# Nanobody variants against small nuclear ribonucleoprotein G

The target is small nuclear ribonucleoprotein G from Dikarya: MSKAAAPDLKKYLDKQVFVQLNGSRKVYGVLRGYDIFLNIVVEDAYEEKSTGEKAPIGSAAIRGNSVIMIEALDKIA

The starting nanobody, numbered sequentially along its chain: QLQLVESGGGLVQAGGSMRLSCAASRNISSLIMGWHRQAPGKQRELVASIYRGDPDYADSVKGRFTISRDNTKNTVYLQMNSLKVEDTAVYYCAAAKFGKGEAYWGQGTQVTVSS

Here is the predicted structure of the unmutated complex.
């Protein structure tokens, strides 16, 4: 999906998400926090390399400027 | 309740400069502060934010806009240089705590850039 507004991110809290970042970087993790400026924290995170390899990165704090898209991977009610 | 009041908007020629101010009704030193804007017929979009002394900008305004804050005056500023017609919008000051999307919004100030 495109960049999400703050209300959309509320439904994603504590869910598995995919985060597309600048520079073609891809991060997966559980969304633990956000704000209306799209700063986010994901936990139990990993980065998907261009080879398809998934590198664990633990917790990641991501500034809103780096975020292109956030997508829910878990079913959201 | 935190109140935010924007000022400084108005009419400006393309290529010109304008500074917006956002006065807060109480201490903002622990908050993330920033600006969104909404052009007619468009969705509200992020312009800039600042947490402590660490600013962040939308790509469309990098190098032209500067966000700053003065915690002693509970005020946030947006310096807008090299203005373009596409910068025409209502500019909203916002304050947030990181977490679950909690935010406070100002009423907005109109910026109109004429060619």
């Amino acid at each position: 999906m495109s960049k999400a507004a703050a209300p959309d991110l509320k439904k994603y809290l504590d869910k598995q998400v995919f985060v597309q970042l600048n520079g073609s970087r891809k991060v997966y993790g559980v969304l633990r926090g956000y704000d209306i400026f799209l700063n986010i924290v994901v936990e139990d995170a990993y980065e998907e390399k261009s080879t398809g390899e998934k590198a664990p990165i633990g917790s990641a704090a991501i500034r809103g400027n780096s975020v292109i898209m956030i997508e829910a991977l878990d079913k959201i009610a | 309740q935190l109140q935010l009041v924007e000022s400084g908007g108005g009419l400006v020629q393309a290529g010109g400069s304008m500074r917006l101010s956002c006065a807060a009704s109480r201490n903002i030193s622990s908050l993330i502060m920033g600006w969104h804007r909404q052009a007619p017929g468009k969705q509200r979009e992020l312009v800039a934010s600042i947490y402590r002394g660490d600013p962040d900008y939308a790509d469309s305004v990098k190098g032209r806009f500067t966000i700053s804050r003065d915690n002693t005056k509970n005020t946030v500023y947006l310096q807008m240089n090299s203005l373009k017609v596409e910068d025409t919008a209502v500019y909203y000051c916002a304050a947030a705590k990181f977490g679950k999307g909690e935010a406070y919004w100002g009423q907005g100030t109109q910026v109109t850039v004429s060619s």

All structures and binding effects here come from computation, not measurement.

## Step 1: aspartate 56 to threonine, glycine 99 to isoleucine

With these two mutations, predicted affinity is lower, and the starting nanobody remains the working design. Its Asp56, in CDR2, forms a salt bridge with target Arg63 and a hydrogen bond to the backbone of target Asn65. Its Gly99, in CDR3, pairs backbone to backbone with target Tyr34. Threonine gives up the charge and isoleucine restricts the loop, so either could hurt, but the variant has no reliable pose to check.

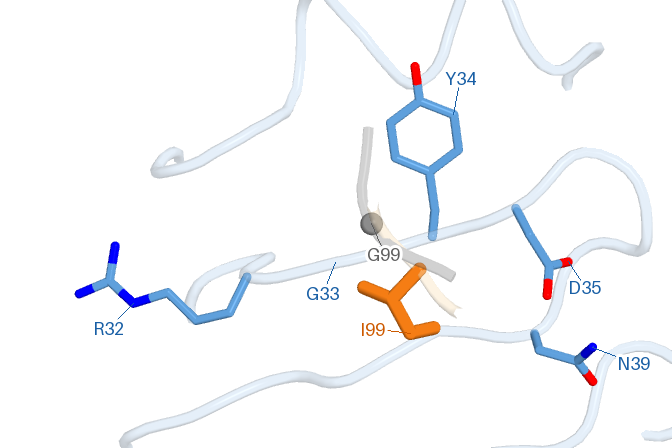
Glycine 99 to isoleucine, laid onto the earlier pose near target Tyr34 and Asp35, with the old residue gray, the new one orange and target residues blue. The close-ups each come from a single predicted structure, whose polar contacts are dashed; the discussion ignores those that don't recur across predictions.

## Step 2: alanine 94 to arginine, alanine 96 to leucine

This CDR3 variant is far less likely to bind, by the model. Both alanines lie against target Phe37, and Ala96 also meets target Ile36. The variant cannot be placed with confidence. Probably there is little room for long side chains where two methyl groups sat, though the pair does not separate their effects.

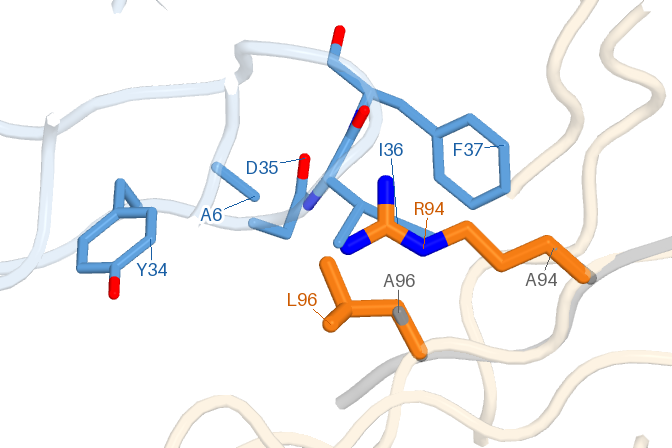
Alanine 94 to arginine and alanine 96 to leucine, overlaid on the earlier pose beside target Ile36 and Phe37.

## Step 3: isoleucine 32 to proline, aspartate 56 to asparagine

The result is inferior by the score. The binder's Ile32, in CDR1, rests against target Asp35 and Phe37, and proline may distort the backbone there. Asparagine keeps the shape of Asp56 but lacks the charge that attracts target Arg63. Without a trustworthy pose, both explanations remain open.

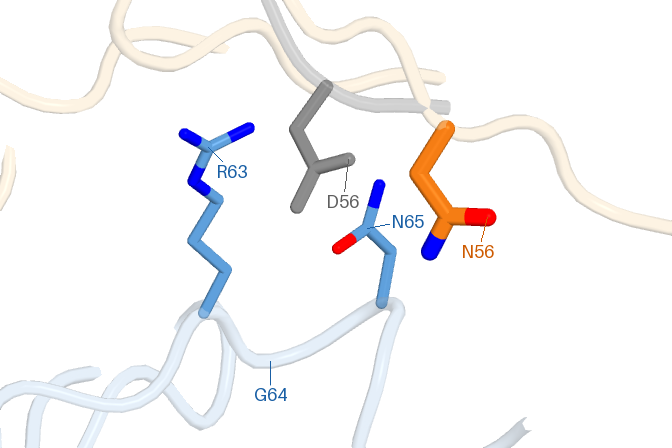
Aspartate 56 to asparagine, near target Arg63, Gly64 and Asn65.

## Step 4: aspartate 54 to tryptophan, aspartate 56 to lysine

Replacing both CDR2 aspartates leaves predicted affinity far lower. In the working design, each forms a salt bridge with target Arg63. The variant offers that arginine a bulky ring and a like charge, which plausibly turns attraction into repulsion, although its bound arrangement is uncertain.

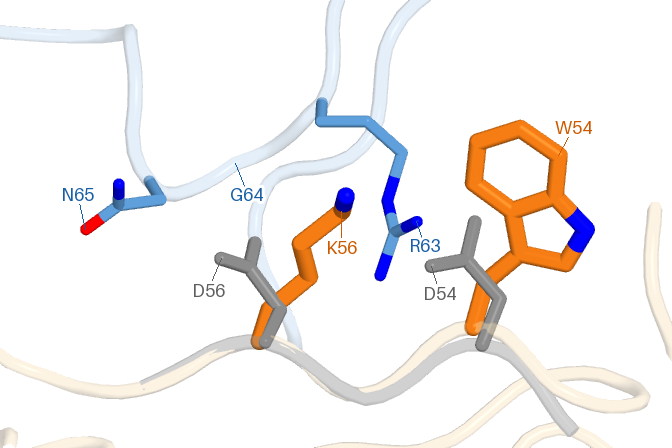
Aspartate 54 to tryptophan and aspartate 56 to lysine, superposed on the earlier pose by target Arg63 and Asn65.

## Step 5: aspartate 54 to glycine

Predicted affinity is about the same, so the aspartate stays. Glycine loses the salt bridge and only grazes target Arg63, and the binder's Asp56 loses its hydrogen bond to target Asn65. The charge at position 54 thus looks dispensable, perhaps because Asp56 still pairs with the arginine.

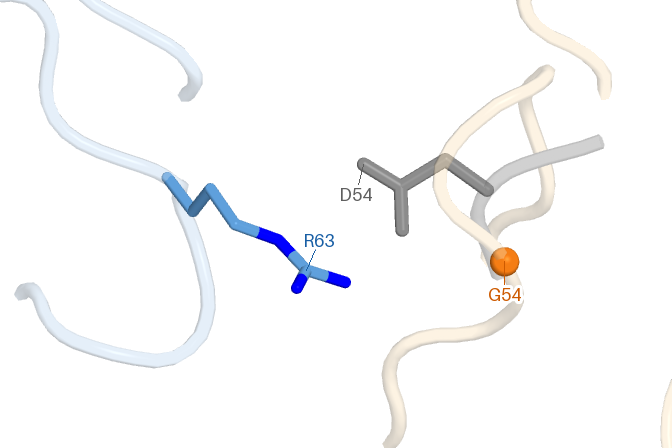
Aspartate 54 to glycine, opposite target Arg63.

## Step 6: serine 49 to alanine, tyrosine 57 to asparagine

By the model, these CDR2 mutations make binding much less likely. The binder's Ser49 sits against target Phe37, while its Tyr57 scarcely reaches target Asn65. No dependable pose emerges, and these modest contacts do not explain so large a loss.

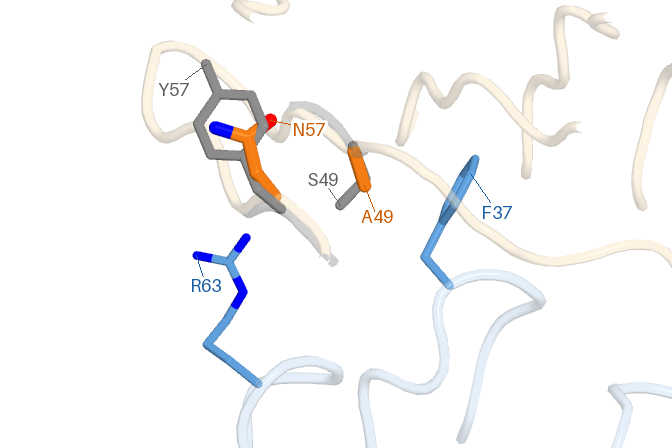
Serine 49 to alanine and tyrosine 57 to asparagine, laid onto the earlier pose with target Phe37 and Arg63.

## Step 7: glycine 34 to leucine, glycine 99 to asparagine

Giving both glycines side chains produces a design far inferior by the score. The binder's Gly34 lies just within reach of target Phe37, so leucine may take space the ring needs. Asparagine could also disturb the backbone bond from position 99 to target Tyr34. These are inferences from the old contacts, since the variant finds no convincing placement.

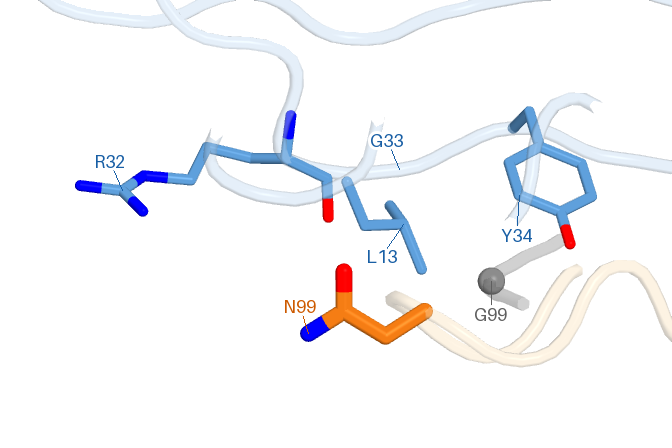
Glycine 99 to asparagine, near target Leu13, Gly33 and Tyr34.

## Step 8: lysine 100 to glutamine

Predicted affinity is far higher with glutamine, and this variant becomes the working design. The binder's Lys100 lay against target Leu13 and made a backbone hydrogen bond to target Tyr34, whereas Gln100 only brushes target Tyr34 and Asp35.

The gains appear elsewhere. The binder's Phe98 now reaches target Ala61 and Ile62, and its Asp54 adds a backbone hydrogen bond with target Arg63. Meanwhile its Ile32 leaves target Asp35, and its Ala96 leaves target Ile36 and Phe37. The shorter, neutral side chain may let the interface settle differently.

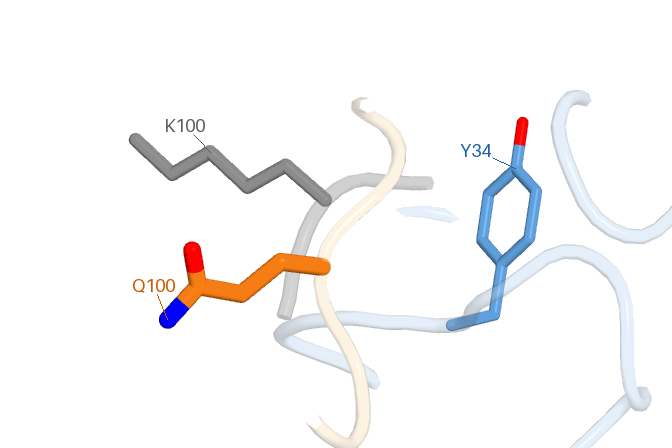
Lysine 100 to glutamine beside target Tyr34, with the old binder laid onto the new pose.

## Step 9: glutamine 100 to phenylalanine

Phenylalanine makes the nanobody less likely to bind, by the model, and glutamine is kept. Both residues have only marginal contact with target Tyr34 and Asp35, so contacts do not explain the difference. A hydrophobic ring may simply find little to bury itself against here.

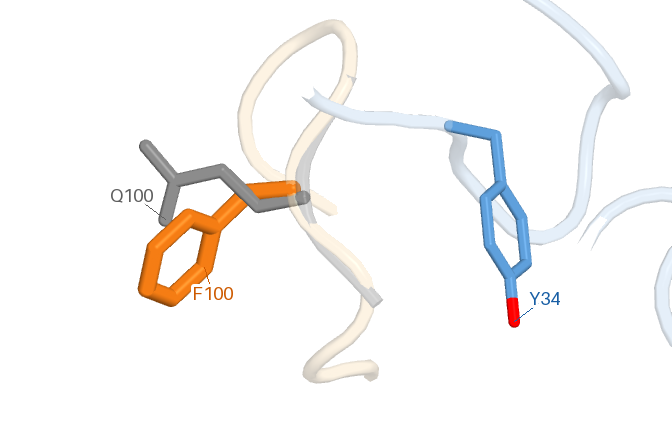
Glutamine 100 to phenylalanine, next to target Tyr34.

## Step 10: isoleucine 32 to valine

This mutation is superior by the score and joins the working design. Valine sits against target Phe37 just as isoleucine did, keeping a branched hydrophobic side chain with one carbon fewer. It may fit more easily, but the unchanged contacts do not show why.

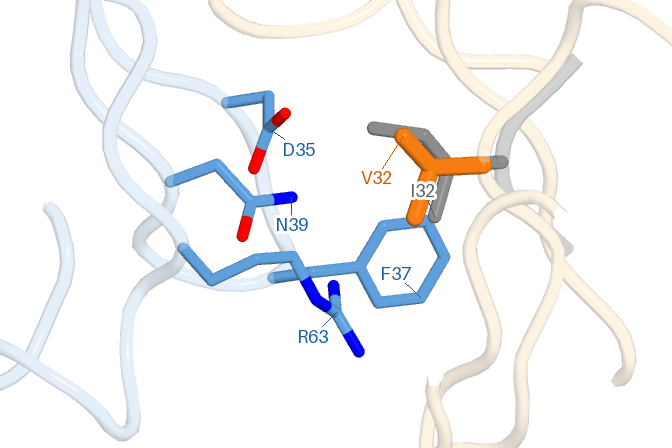
Isoleucine 32 to valine, among target Asp35, Phe37, Asn39 and Arg63.

## Step 11: aspartate 54 to glutamine

The model finds binding about equally likely, and the mutation is not carried forward. Glutamine retains the backbone hydrogen bond with target Arg63 but loses the salt bridge. The binder's Asp56, which at this stage lacks its earlier bridge to that arginine, regains it along with close packing. One acid seems able to cover for the other.

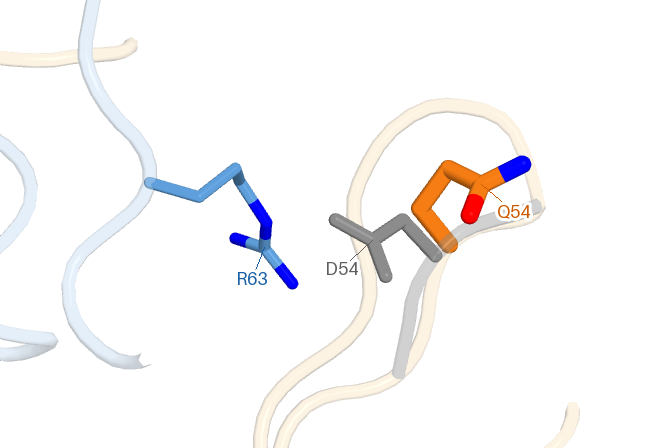
Aspartate 54 to glutamine, facing target Arg63.

## Step 12: alanine 103 to tryptophan

Tryptophan at this CDR3 position gives much lower predicted affinity. Alanine touches only target Ile36, while the indole spreads over target Tyr34, Asp35 and Ile36. The binder's Asp56 also loses its bond to target Asn65, but that loss was tolerated in step 5. Crowding is the likelier cause: touching more of the target need not mean fitting it better.

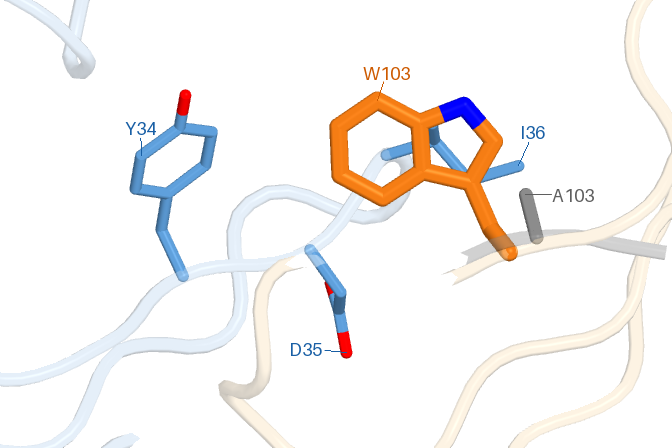
Alanine 103 to tryptophan, against target Tyr34, Asp35 and Ile36.

## Step 13: methionine 33 to threonine, glutamine 100 to serine

By the score, this pair is level with the working design, and neither mutation is kept. Before and after, binder position 33 hardly meets target Phe37, and position 100 skims target Tyr34 and Asp35. Unless two effects cancel, another neutral polar residue can stand in for Gln100.

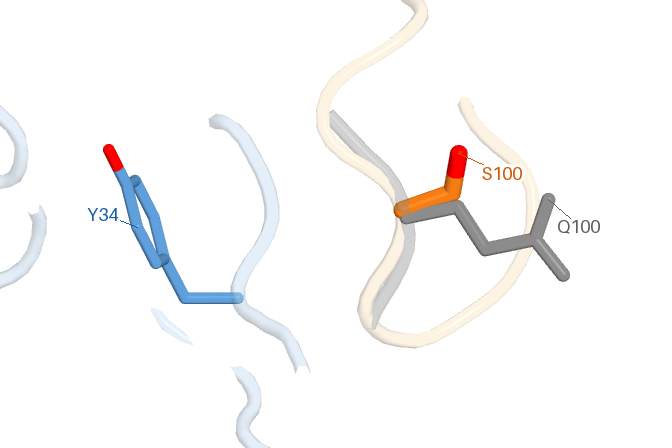
Glutamine 100 to serine, near target Tyr34.

## Step 14: glycine 34 to threonine

This single CDR1 mutation leaves the design far less likely to bind, by the model. Glycine makes only glancing contact with target Phe37, yet with threonine there is no credible pose. As step 7 also suggests, the value of the binder's Gly34 probably lies in the room it leaves for that ring.

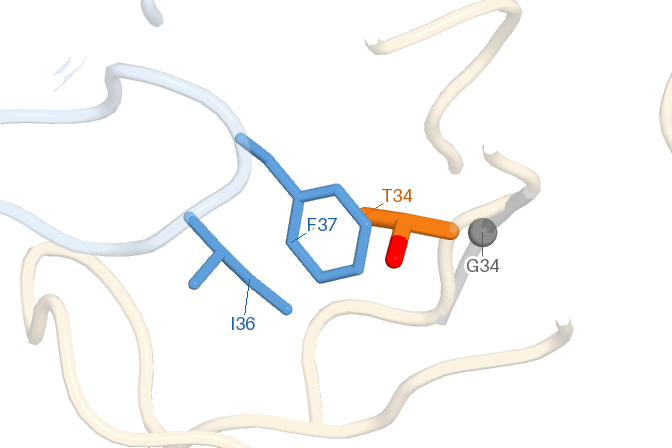
Glycine 34 to threonine, overlaid on the earlier pose by target Ile36 and Phe37.

## Step 15: serine 49 to threonine

Predicted affinity is essentially unchanged, and serine stays. Threonine still lies against target Phe37, but lacks the hydrogen bond that Ser49 now makes to target Arg63. The bond from the binder's Asp56 to target Asn65 goes too, so neither bond appears essential.

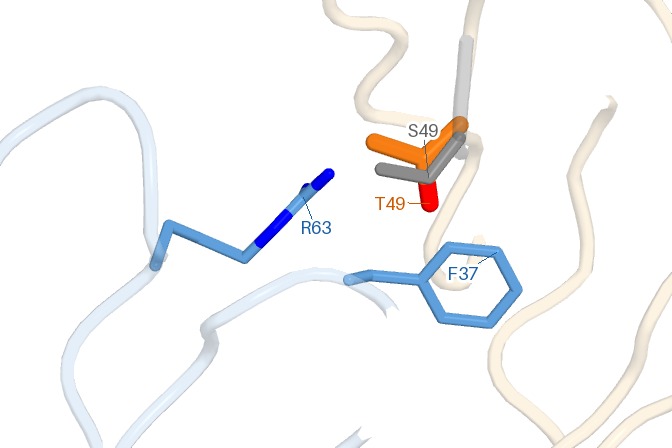
Serine 49 to threonine, with target Phe37 and Arg63.

## Step 16: aspartate 54 to tryptophan, proline 55 to histidine

Together these mutations are inferior by the score. Tryptophan leans on target Arg63 in place of the aspartate's salt bridge and backbone hydrogen bond, while histidine, like proline, stays peripheral. The binder's Asp56 picks up a salt bridge to the arginine, but its Tyr51 loses contact there, and the two hydrogen bonds lost in step 15 disappear again. Added bulk or the missing proline may reshape CDR2.

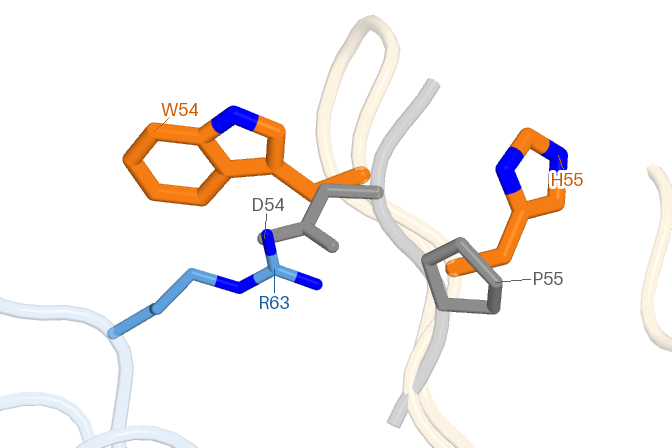
Aspartate 54 to tryptophan and proline 55 to histidine, around target Arg63.

## Step 17: methionine 33 to threonine, glycine 101 to proline

Predicted affinity is higher, and both mutations enter the working design. The binder's Gly101 had a backbone-to-backbone hydrogen bond with target Tyr34. Proline now packs against that tyrosine, and the binder's Gln100 takes over the backbone pairing. Its Asp56 regains packing and a salt bridge with target Arg63, while its Phe98 leaves target Ile62.

Thr33, like the methionine, is barely in reach of target Phe37. A stiffer, better-packed CDR3 is a plausible explanation, though proline is never tested alone.

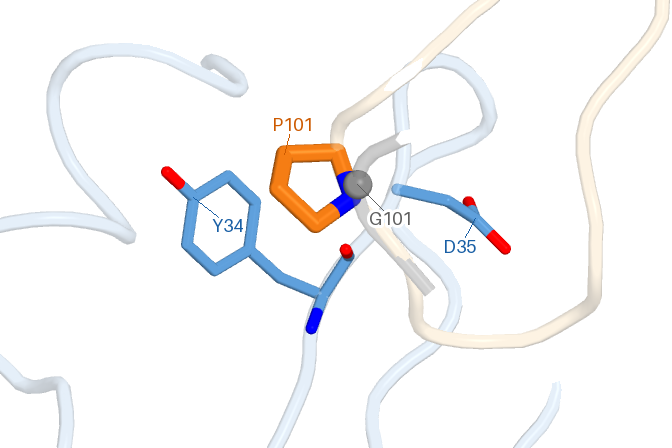
Glycine 101 to proline, beside target Tyr34 and Asp35.

## Step 18: threonine 33 to tryptophan, tyrosine 51 to aspartate

The model makes this variant less likely to bind, so the working design stands. Tryptophan remains at the fringe of target Phe37. The binder's Tyr51 lay against target Arg63, but aspartate, despite its complementary charge, holds no stable contact. The binder's Asp54 gains packing on the arginine as Asp56 loses it, and the hydrogen bonds from Ser49 and Asp56 vanish. Step 16 also lost the tyrosine contact, which hints that it matters, though neither step isolates it.

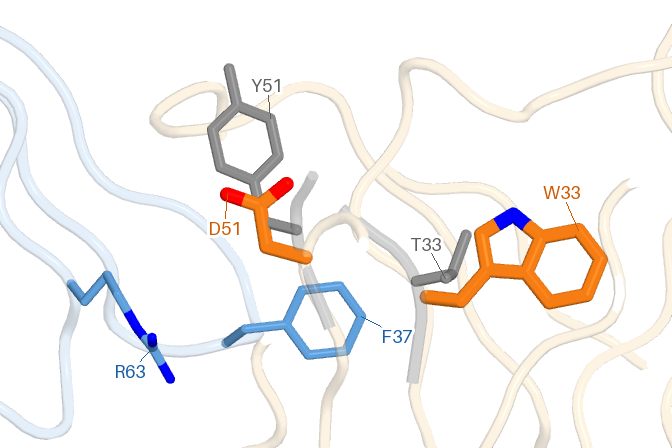
Threonine 33 to tryptophan and tyrosine 51 to aspartate, near target Phe37 and Arg63.

## The final design and what the target wants

The best design is the one from step 17: QLQLVESGGGLVQAGGSMRLSCAASRNISSLVTGWHRQAPGKQRELVASIYRGDPDYADSVKGRFTISRDNTKNTVYLQMNSLKVEDTAVYYCAAAKFGQPEAYWGQGTQVTVSS

It carries isoleucine 32 to valine, methionine 33 to threonine, lysine 100 to glutamine and glycine 101 to proline. Its predicted affinity is far higher than the starting nanobody's, and its interface is modelled with confidence.

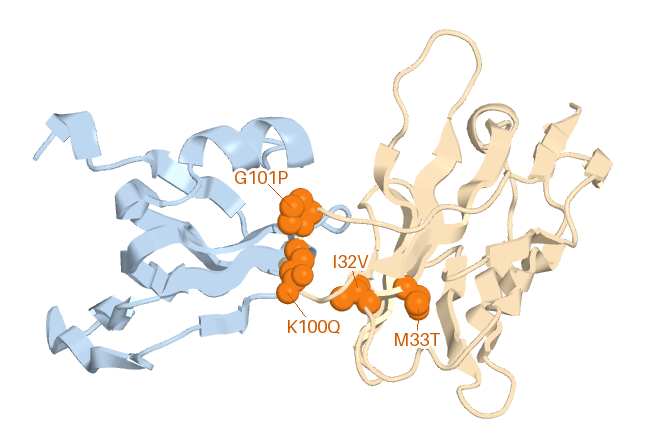
The final complex, with the target pale blue, the binder pale orange and side chains that differ from the start as orange spheres.

The predictions favor a close-fitting cradle for target Ile36 and Phe37. The binder's Val32, Leu46, Ser49 and Ala94 surround the phenylalanine, and its Ala103 and Trp105 meet the isoleucine. Its His36 touches both and hydrogen-bonds to the isoleucine's backbone. Small residues appear to suit binder positions 34 and 103, and possibly 94 and 96.

At target Arg63, they favor an acidic CDR2, with Asp56 retained and the ring of Tyr51 alongside, while position 54 tolerates glycine or glutamine. In CDR3, Phe98 covers target Asn39, Val41, Ala61 and Arg63. The binder's Gly99 and Gln100 pair with the backbone of target Tyr34, and its Pro101 rests against that residue. Position 100 does best neutral and polar.

For predicted affinity, the things to avoid are bulk in the cradle, lysine or phenylalanine at binder position 100, and a CDR2 stripped of its negative charge.